# Reading a minibinder interface on the PTS transporter subunit EIIA

The surface this minibinder covers is a greasy patch with a positively charged rim. Much of it comes from target helices, with strands and loops completing the edges. The target is the PTS transporter subunit EIIA from Alphaproteobacteria, part of a sugar-uptake system that works by relaying phosphate; the sequence shown may be a single domain of it.

Target sequence: MLPEAVRRASCADKPAILAELAQVFSNAYAFEEETVHDALTERETLGSTGFGRGVAMPHARLDCVDQPVATLIHLDRDVDFDAADGIPVRLVLGLVSPTDSGVQHLHALAEMSRLTRDERVLHQLFEAQSEEELYTIIANSGLRDAA

Starting binder, 85 residues: MSDSEKAKTLLEIFKEAAKESGDPGDPMFKFLLNVLIEEFARMRGKVTEEDIKLLEKVIEEYFDVSDEELKKLFEEALKKIKENQ

A model of the two together, with the target as the first chain:
């Protein structure tokens, strides 16, 4: 995960979160923003990617990537994401993978899920005061290696 | 990786994550089950009946059969996978 893919943002609702994700993916990994936005939005129509415990994990498959890439957005407020546990989200972990990389895709999502089950790491992420602090937490946790 | 090897590897990834949780009420199970099903559906016509039976056994071993939401999700997923056969 590139440092440019770790952001803090202000988003009013779920559509704004997906738009912000697309912008961050585009800027960090040089993808076309609209292509990423369409892919994330299309996947979301099939069912919420709200993981729970204050976390959403929007994900999509795109032919223009050659390996899984990830983004982290820390929100300045709780936003309803229709998560399975009904809890609004504060942390968004996005993943984009090549269409033929299903094994890597599931593995990355499983690692991200494991990370968010660690209460100490999740608390550190929620309490972080800067993008640099967020990146340091991610780097120390090994999530960067998963993507 | 062949499609047969891919299906078995996907199941192994899911099983390892399920073992780490130890709690069938953990939202991780439902989330990852959805992702697993999405990957099986993408394999169109290459998922065998044997692979589907293995998935069913994994679900039965690691989930509370009284969880109606999970049961519905699994039944809907099986319909989608079987339609692609």
């Amino acid at each position: 995960m590139l440092p440019e893919a770790v952001r803090r943002a202000s988003c009013a609702d779920k559509p704004a979160i997906l738009a912000e994700l697309a912008q961050v993916f585009s800027n960090a990994y040089a993808f076309e923003e609209e292509t990423v936005h369409d892919a994330l939005t299309e996947r979301e129509t099939l069912g919420s990617t709200g993981f729970g415990r204050g976390v959403a994990m929007p994900h999509a498959r795109l032919d223009c990537v050659d390996q899984p890439v990830a983004t982290l957005i820390h929100l300045d407020r709780d936003v309803d994401f229709d998560a399975a546990d009904g809890i609004p989200v504060r942390l968004v972990l996005g993943l984009v993978s090549p269409t033929d990389s299903g094994v890597q895709h599931l593995h990355a999502l499983a690692e991200m899920s494991r990370l968010t089950r660690d209460e100490r790491v999740l608390h550190q992420l929620f309490e972080a005061q800067s993008e640099e602090e967020l990146y340091t937490i991610i780097a120390n946790s090994g999530l960067r290696d998963a993507a | 990786m062949s499609d047969s090897e891919k299906a078995k590897t996907l199941l192994e990834i899911f099983k390892e994550a399920a073992k780490e949780s130890g709690d069938p009420g953990d939202p991780m199970f439902k989330f990852l089950l959805n992702v697993l099903i999405e990957e099986f559906a993408r394999m169109r016509g290459k998922v065998t009946e044997e692979d589907i039976k293995l998935l069913e056994k994994v679900i039965e071993e690691y989930f509370d059969v009284s969880d109606e939401e999970l049961k519905k999700l699994f039944e809907e997923a099986l319909k989608k996978i079987k339609e692609n056969q």

On the target, Val103, Leu106, Leu109 and Ala110 form the greasy centre, Phe51 and Met57 add to it from loops, and Arg43, Arg61 and Arg117 supply the charge. The binder answers with two helices. Helix 1 brings Leu10 and Ile13 to the centre; helix 2 brings Met28, Phe31, Leu32 and Val35, plus Glu38 and Glu39 for the arginines.

Everything here, structures and binding changes alike, is a structure prediction model's judgement, and nothing was measured in the lab. Each variant is compared with the parent, the best design so far.

## Thr9Val + Leu32Tyr + Glu39Leu

In the binder, Thr9 rests on the target's Val103, Leu32 on Leu109 and Ala110, and Glu39 pairs with Arg61 while touching Gly102. Here is the call for this triple edit: predicted binding is sharply down. The model finds no settled placement, so there are no new contacts to read. Losing Glu39's negative charge opposite Arg61 may contribute.

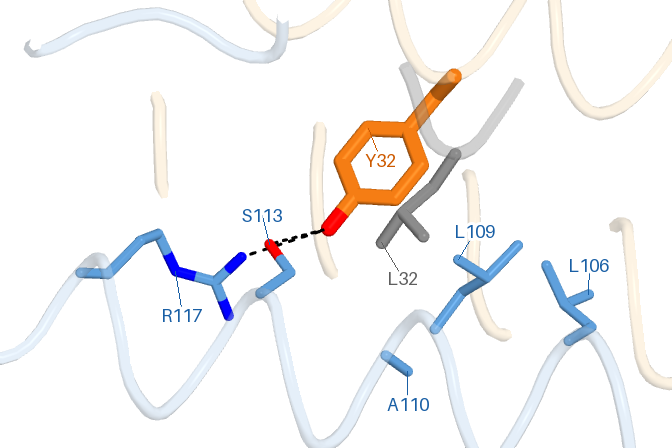
Close-up of Leu32Tyr, old side chain in gray and new one in orange, with target residues Leu106, Leu109, Ala110, Ser113 and Arg117 in blue. Dashes in these pictures mark polar contacts in a single prediction; a bond that most other predictions lack is treated as absent in the text.

## Glu20Trp + Asp26Tyr

Glu20, on helix 1, only grazes the target's Arg114 and Arg117; Asp26, in the loop after it, forms a salt bridge with Arg117. Glu20Trp + Asp26Tyr vs. the parent: predicted to be equivalent. Trp20 now lies against Arg114, and its backbone hydrogen-bonds to Arg117, while Tyr26 has no lasting contact. The new aromatic surface possibly offsets the lost salt bridge. The parent stays as it was.

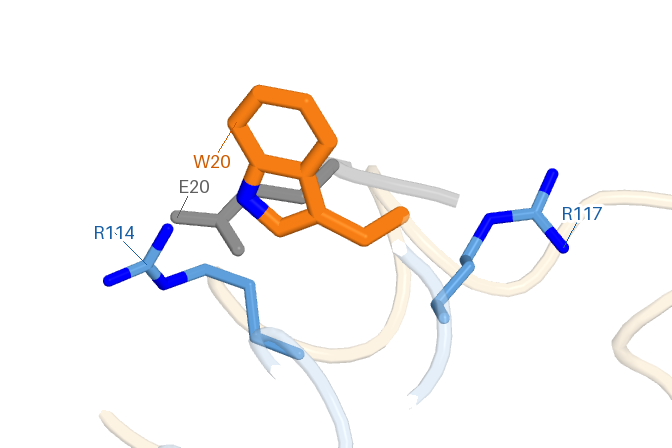
Close-up of Glu20Trp near target residues Arg114 and Arg117.

## Pro27Ala + Met28Ala + Val35Ala

At the start of helix 2, Pro27 brushes the target's Phe51, and Met28 covers Phe51, Ser113 and Arg117. Further along, Val35 sits on Leu106 and Leu109. Introduce these three alanines and what you get is no predicted shift in binding. Ala28 keeps only Phe51, Ala35 makes slight contact, and Phe31 lets go of His59, though Leu32 gains Ser113. The contacts don't show what makes up for the lost surface.

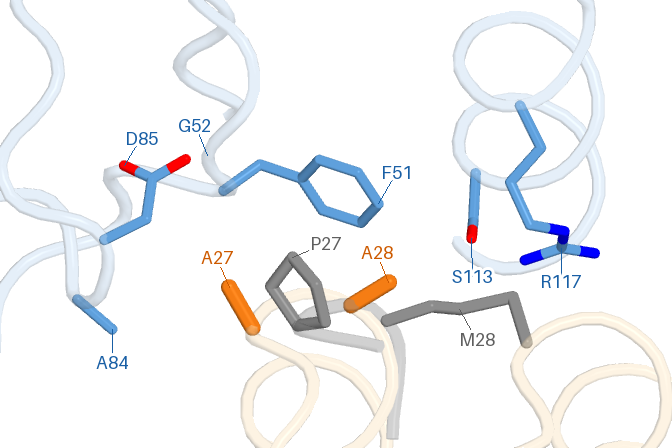
Close-up of Met28Ala and Pro27Ala, with target residues Phe51, Gly52, Ala84, Asp85, Ser113 and Arg117.

## Glu20Arg + Ser21Lys + Leu36Tyr

Three binder residues at the margins change: Glu20 and Ser21 lie close to the target's Arg117, and Leu36 skims Leu106. Here is the call: binding is predicted to be far weaker. The variant has no reliable pose. Two new positive charges near Arg117 would be expected to repel it, although Leu36Tyr could share the blame.

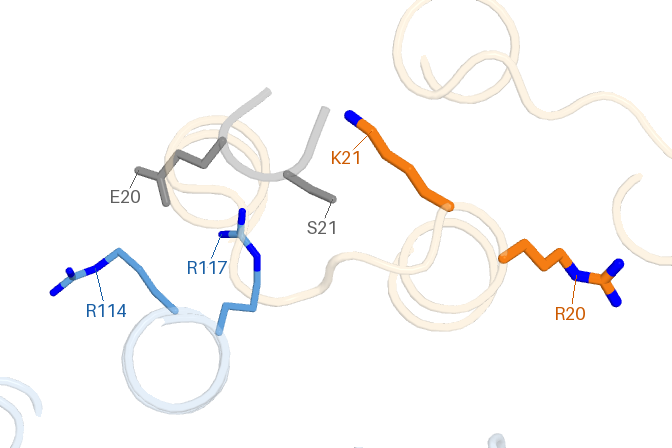
Close-up of Glu20Arg and Ser21Lys, the variant laid onto the earlier design's pose, with target residues Arg114 and Arg117.

## Lys6Arg + Leu10Thr

Both edits are on the binder's first helix, where Lys6 lies along the target's Val103 and Leu10 covers Val103 and Leu106. Lys6Arg + Leu10Thr vs. the parent: much weaker, by prediction. No dependable complex emerges. Lys6Arg keeps the charge, so the likelier problem is the smaller, more polar threonine facing a greasy surface.

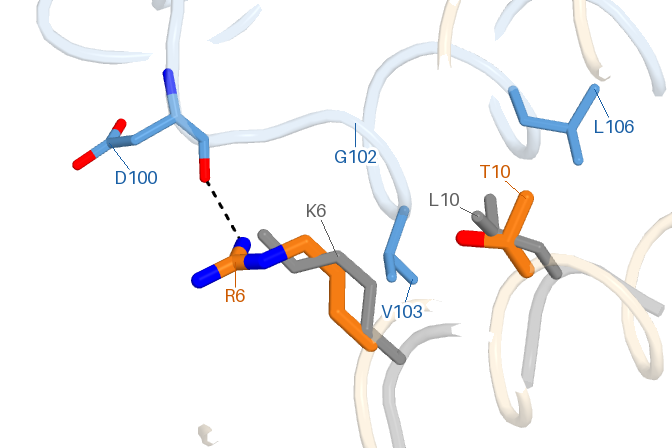
Close-up of Leu10Thr and Lys6Arg, with target residues Asp100, Gly102, Val103 and Leu106.

## Thr9Val + Glu20Ala + Ser21Ile

Thr9 touches the target's Val103, while Glu20 and Ser21 have only light contact around Arg117. Introduce these edits on helix 1 and what you get is a predicted improvement in binding. The contacts scarcely change: Val9 stays on Val103, and Ala20 and Ile21 still brush Arg117. Valine may simply suit a greasy neighbour better than threonine, but the trio can't be separated. All three edits are carried into the new parent.

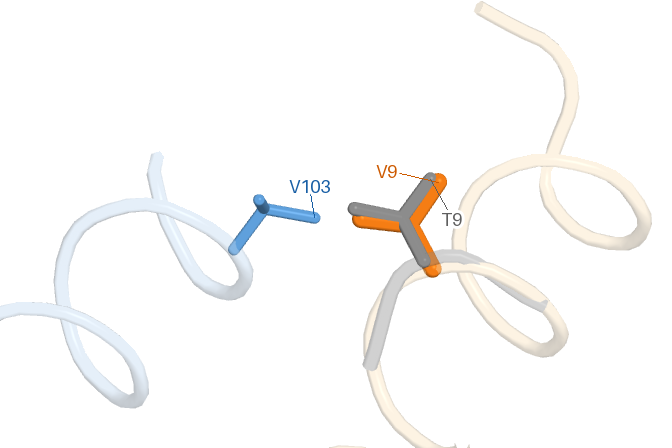
Close-up of Thr9Val beside target residue Val103.

## Met1Trp + Pro27Leu

Met1, at the binder's flexible start, barely reaches the target's Val103, and Pro27 skirts Phe51, Gly52, Ala84 and Asp85. Here is the call for Met1Trp + Pro27Leu: predicted binding is down. Yet both new side chains make firmer contact, Trp1 with Val103 and Leu27 with Ala84 and Asp85. The contacts don't explain the loss; bulk at the edge may cost more than it earns. The parent is unchanged.

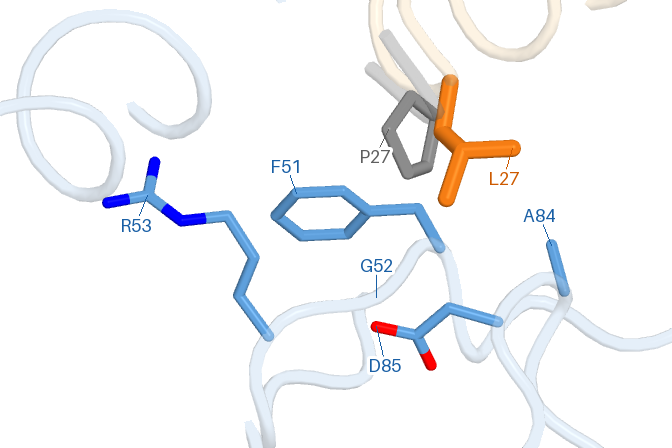
Close-up of Pro27Leu, with target residues Phe51, Gly52, Arg53, Ala84 and Asp85.

## Leu10Ile + Pro27Asp + Phe31Ile

Leu10 covers the target's Val103 and Leu106, Pro27 lightly meets the loops around Phe51 and Asp85, and Phe31 reaches Thr49, Phe51, Met57, His59 and Leu109. This variant vs. the parent: far weaker, the model predicts. It has no trustworthy pose. Isoleucine cannot replace phenylalanine's aromatic ring, and Asp27 would put a negative charge near Asp85; either could hurt.

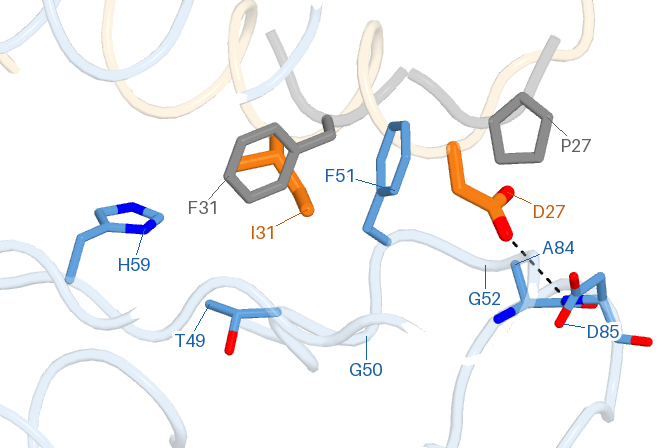
Close-up of Phe31Ile and Pro27Asp, with target residues Thr49, Gly50, Phe51, Gly52, His59, Ala84 and Asp85.

## Leu10Phe + Leu32Ile + Glu39Asp

Leu10 and Leu32 press on the target's greasy centre, at Val103 and Leu106 and at Leu109 and Ala110 respectively. Glu39 bridges to Arg61 and touches Gly102. Introduce this trio and what you get is a steep predicted decline in binding. Once more the placement is too uncertain to interpret. Aspartate keeps the charge on a shorter side chain, so reach may matter at position 39.

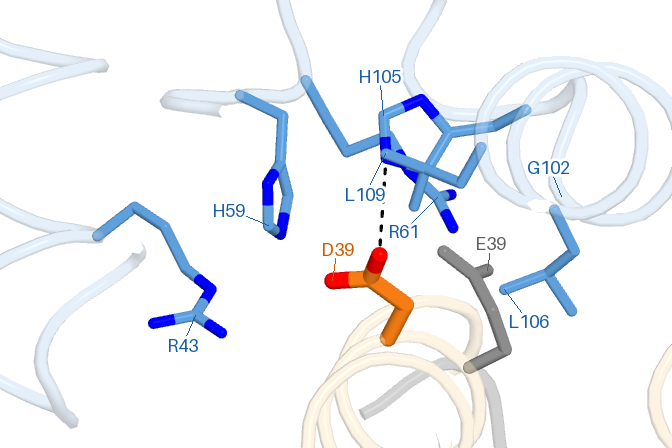
Close-up of Glu39Asp, with target residues Arg43, His59, Arg61, Gly102, His105, Leu106 and Leu109.

## Ile13Tyr + Ala20Phe + Ile21Glu

Ile13 rests on the target's Leu106 and His107; Ala20 and Ile21 lightly touch Arg117. Here is the call: binding is predicted to fall a long way. Tyr13 adds Val103 to its contacts and Phe20 lies on Arg117, but Glu21 still only grazes that arginine. Elsewhere, Lys6 leaves Val103 and Glu39 leaves Gly102. The larger side chains may disturb the neighbouring fit.

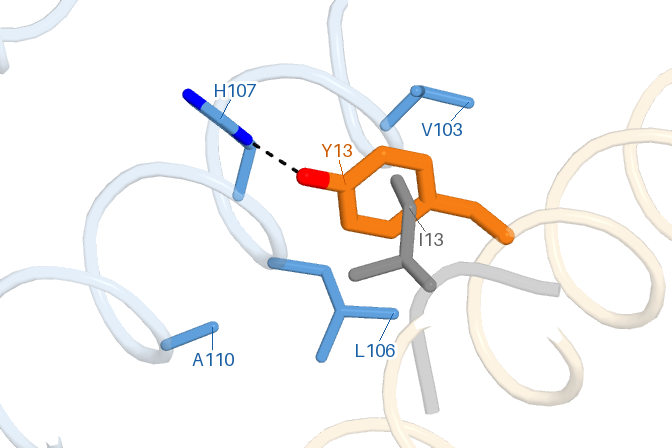
Close-up of Ile13Tyr, with target residues Val103, Leu106, His107 and Ala110.

## Leu32Met + Glu39Ser + Leu73Ile

Leu32 covers the target's Leu109 and Ala110, Glu39 holds Arg61 and touches Gly102, and Leu73, on helix 4, just reaches Leu46. Leu32Met + Glu39Ser + Leu73Ile vs. the parent: predicted to be much weaker. Met32 moves to Leu106, Ser39 hydrogen-bonds to Arg61, and Ile73 loses touch. Met28 also leaves Arg117, though it gains Met57 and Leu109. Serine has no charge to offer Arg61, a plausible part of the loss.

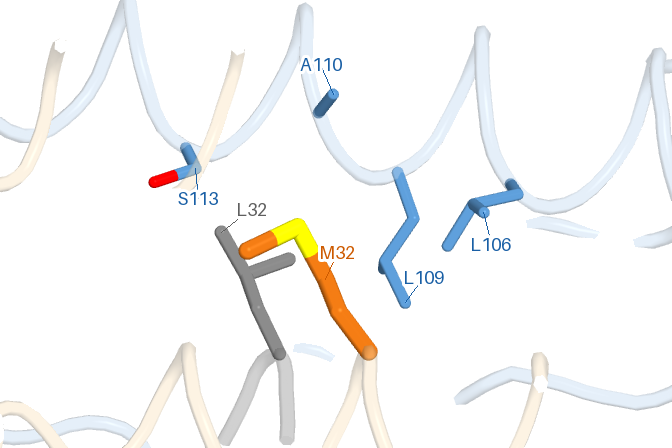
Close-up of Leu32Met, with target residues Leu106, Leu109, Ala110 and Ser113.

## Met28Ala + Asn84His

Met28 spans the target's Phe51, Ser113 and Arg117, whereas Asn84, near the binder's end, has no steady contact. Introduce Met28Ala + Asn84His and what you get is a predicted gain in binding. Ala28 retains Phe51 alone, but His84 settles on Leu46, joined there by Lys80, and Pro27 now rests on Asp85. The histidine's larger ring plausibly helps it reach a new patch. Both edits join the parent.

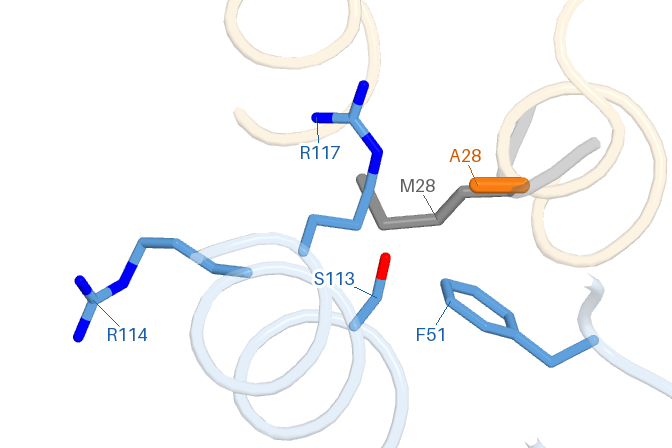
Close-up of Met28Ala, with target residues Phe51, Ser113, Arg114 and Arg117.

## Pro27Ala + Leu32Met + Leu54Lys

Pro27 now sits against the target's Asp85, Leu32 against Leu109 and Ala110, and Leu54, on helix 3, away from the target. Here is the call for these edits: binding is up, according to the prediction. Ala27 touches Ala84 as well as Asp85, Met32 keeps both of leucine's partners, and Ala28 gains a backbone-to-backbone hydrogen bond with Phe51. Removing proline may ease the local backbone. All three edits are kept.

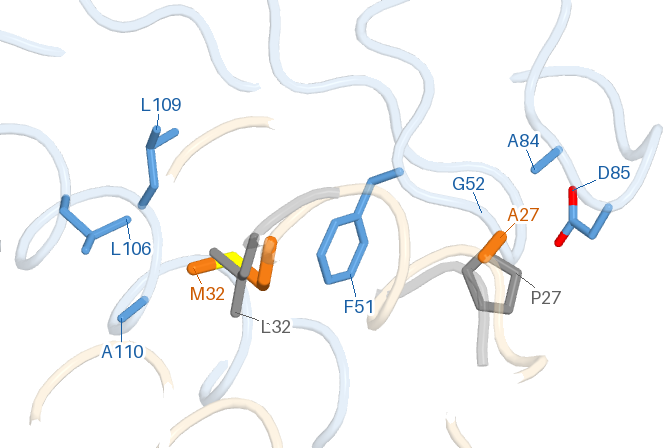
Close-up of Leu32Met and Pro27Ala, with target residues Phe51, Gly52, Ala84, Asp85, Leu106, Leu109 and Ala110.

## Asp26Glu + Thr48Ser + Glu61Gly

None of the binder's Asp26, Thr48 or Glu61 has a steady target contact in this parent. Asp26Glu + Thr48Ser + Glu61Gly vs. the parent: a far weaker binder, as modelled. Glu26 does form salt bridges with the target's Arg53 and Arg117, so the interface contacts don't account for the drop. Glycine at position 61 could loosen helix 3, which would hurt from a distance.

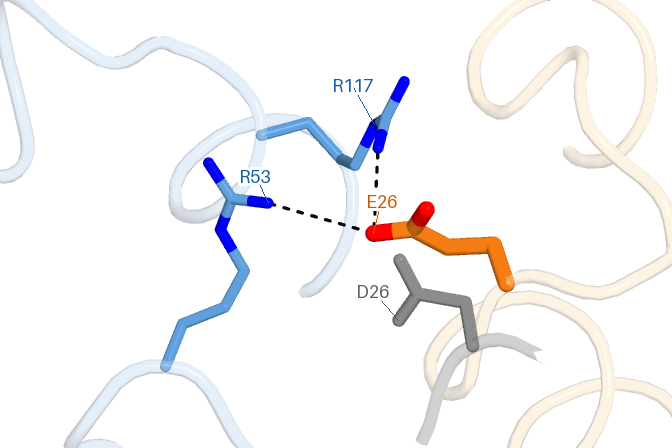
Close-up of Asp26Glu, with target residues Arg53 and Arg117.

## Lys6Glu + Lys15Glu

On helix 1, Lys6 skims the target's Val103 and Lys15 points elsewhere. Introduce both charge reversals and what you get is a predicted decline in binding. Glu6 hydrogen-bonds to the backbone of Gly102, Glu15 stays clear of the target, and His84 loses Leu46. The new bond evidently isn't enough to compensate in the model, and the contacts leave the reason open.

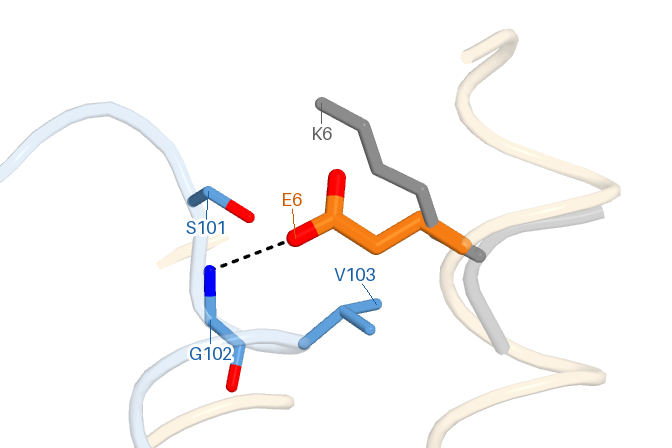
Close-up of Lys6Glu, with target residues Ser101, Gly102 and Val103.

## Lys15Glu + Asp26Glu + Glu39Val

Lys15 and Asp26 have no steady target partner, while Glu39 pairs with the target's Arg61 and touches Gly102. Here is the call for this variant: predicted binding drops heavily. The complex is not placed with confidence. Valine cannot pair with Arg61, a likely contributor, though the other edits may matter too.

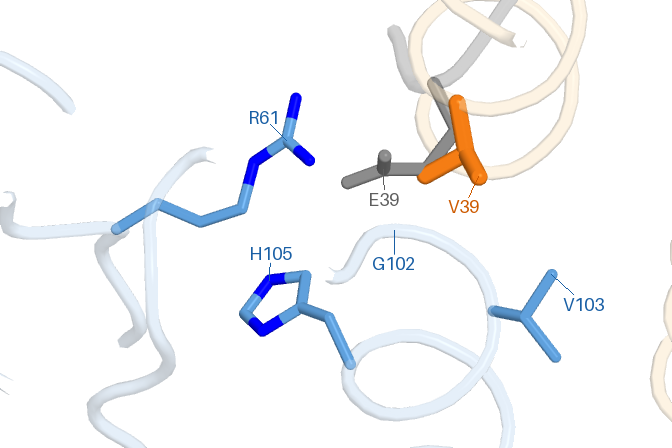
Close-up of Glu39Val, with target residues Arg61, Gly102, Val103 and His105.

## Gly22Pro + Val35Ala

Gly22 lies in a binder loop away from the target; Val35 covers the target's Leu106 and Leu109. Gly22Pro + Val35Ala vs. the parent: weaker, on the model's estimate. Ala35 has only faint contact with the two leucines, although Glu38 gains a hydrogen bond to His59. The smaller side chain buries less greasy surface, but proline in the loop could also contribute.

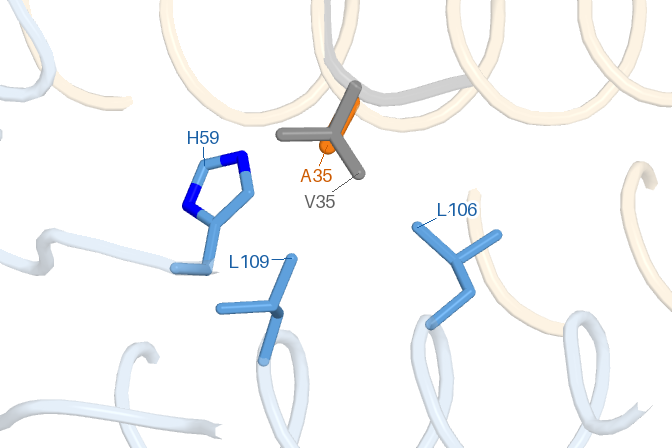
Close-up of Val35Ala, with target residues His59, Leu106 and Leu109.

## Val35Ala + Glu39Val + Thr48Ser

Val35 again covers the target's Leu106 and Leu109, Glu39 pairs with Arg61 beside Gly102, and Thr48 is remote. Introduce these edits and what you get is a predicted weakening. Ala35 grazes its partners, and Val39 holds Gly102 but not Arg61. Glu38 also loses Arg43, and His84 loses Leu46, while Lys6 and Met32 pick up Val103 and Leu106. Fewer charge pairs with the arginines probably matter.

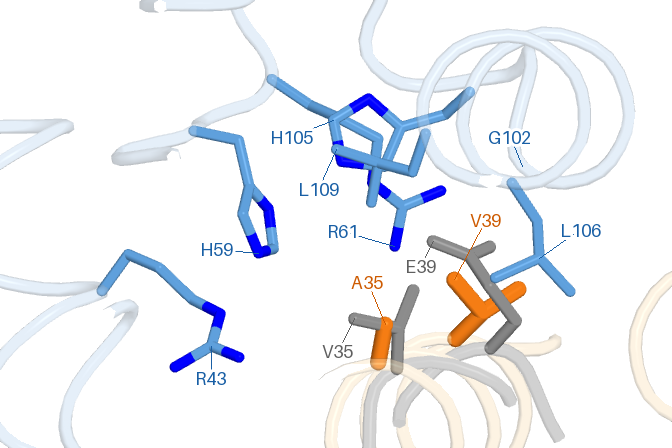
Close-up of Glu39Val and Val35Ala, with target residues Arg43, His59, Arg61, Gly102, His105, Leu106 and Leu109.

## Leu10Met + Ala28Met + Arg42Trp

Leu10 covers the target's Val103 and Leu106, Ala28 meets Phe51, and Arg42 lies over Arg61 despite their like charges. Here is the call for this combination: binding is predicted to be down. Met10 adds Gly102, Met28 adds Arg53 and Arg117, and Trp42 stays on Arg61. However, Phe31 and Met32 both leave Leu109, and Glu39 leaves Gly102. Extra bulk may gain contacts at the edge at the centre's expense.

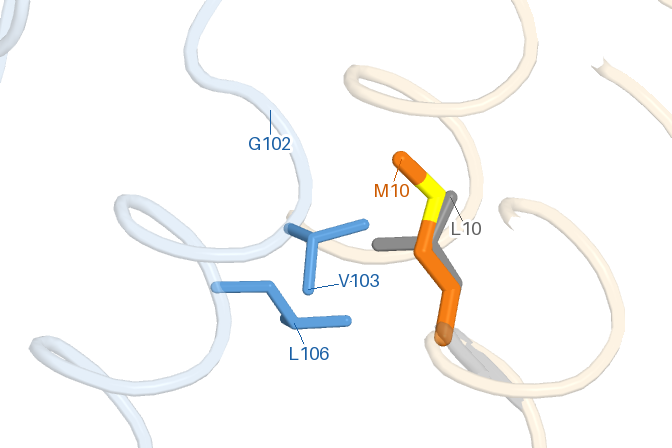
Close-up of Leu10Met, with target residues Gly102, Val103 and Leu106.

## The best design

The best design is the parent left standing. It carries Thr9Val, Glu20Ala, Ser21Ile, Pro27Ala, Met28Ala, Leu32Met, Leu54Lys and Asn84His, and its predicted improvement over the start is large.

Final sequence: MSDSEKAKVLLEIFKEAAKAIGDPGDAAFKFMLNVLIEEFARMRGKVTEEDIKKLEKVIEEYFDVSDEELKKLFEEALKKIKEHQ

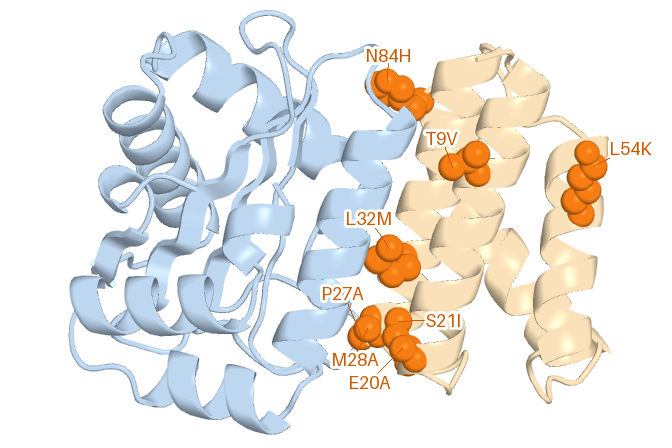
The whole final complex, target in pale blue and binder in pale orange, with side chains that differ from the start shown as orange spheres.

## What this target wants from a binder

Every variant combined edits, so these lessons describe what the predictions favor, not the proven effect of any one residue.

The greasy centre, around the target's Val103, Leu106 and Leu109, favors well-fitted greasy side chains. Leu10 is the clearest case: threonine, isoleucine, phenylalanine and methionine all appear only in weaker variants. Phe31 and Ile13 were each replaced once, in variants that fell sharply. Position 32 depends on context, since methionine appears in both a much weaker variant and a stronger one. Val35 looks worth keeping: alanine there was neutral once and accompanied losses twice.

The target's Arg61 favors a glutamate at position 39. Leucine, aspartate, serine and valine all coincide with losses, even though serine still hydrogen-bonds to that arginine. Near Arg117, small or greasy residues at positions 20 and 21 accompany a gain, while added positive charge accompanies a steep loss. Opposite charge is no guarantee either: glutamate at position 26 appears in two much weaker variants.

Where helix 2 begins, alanine at positions 27 and 28 is neutral or better in company, while leucine or aspartate at 27 and a return to methionine at 28 go with losses. At the far edge, a histidine at position 84 that reaches Leu46 looks useful. Above all, the predictions advise against trading the central fit or the Arg61 pairing for extra contacts at the rim.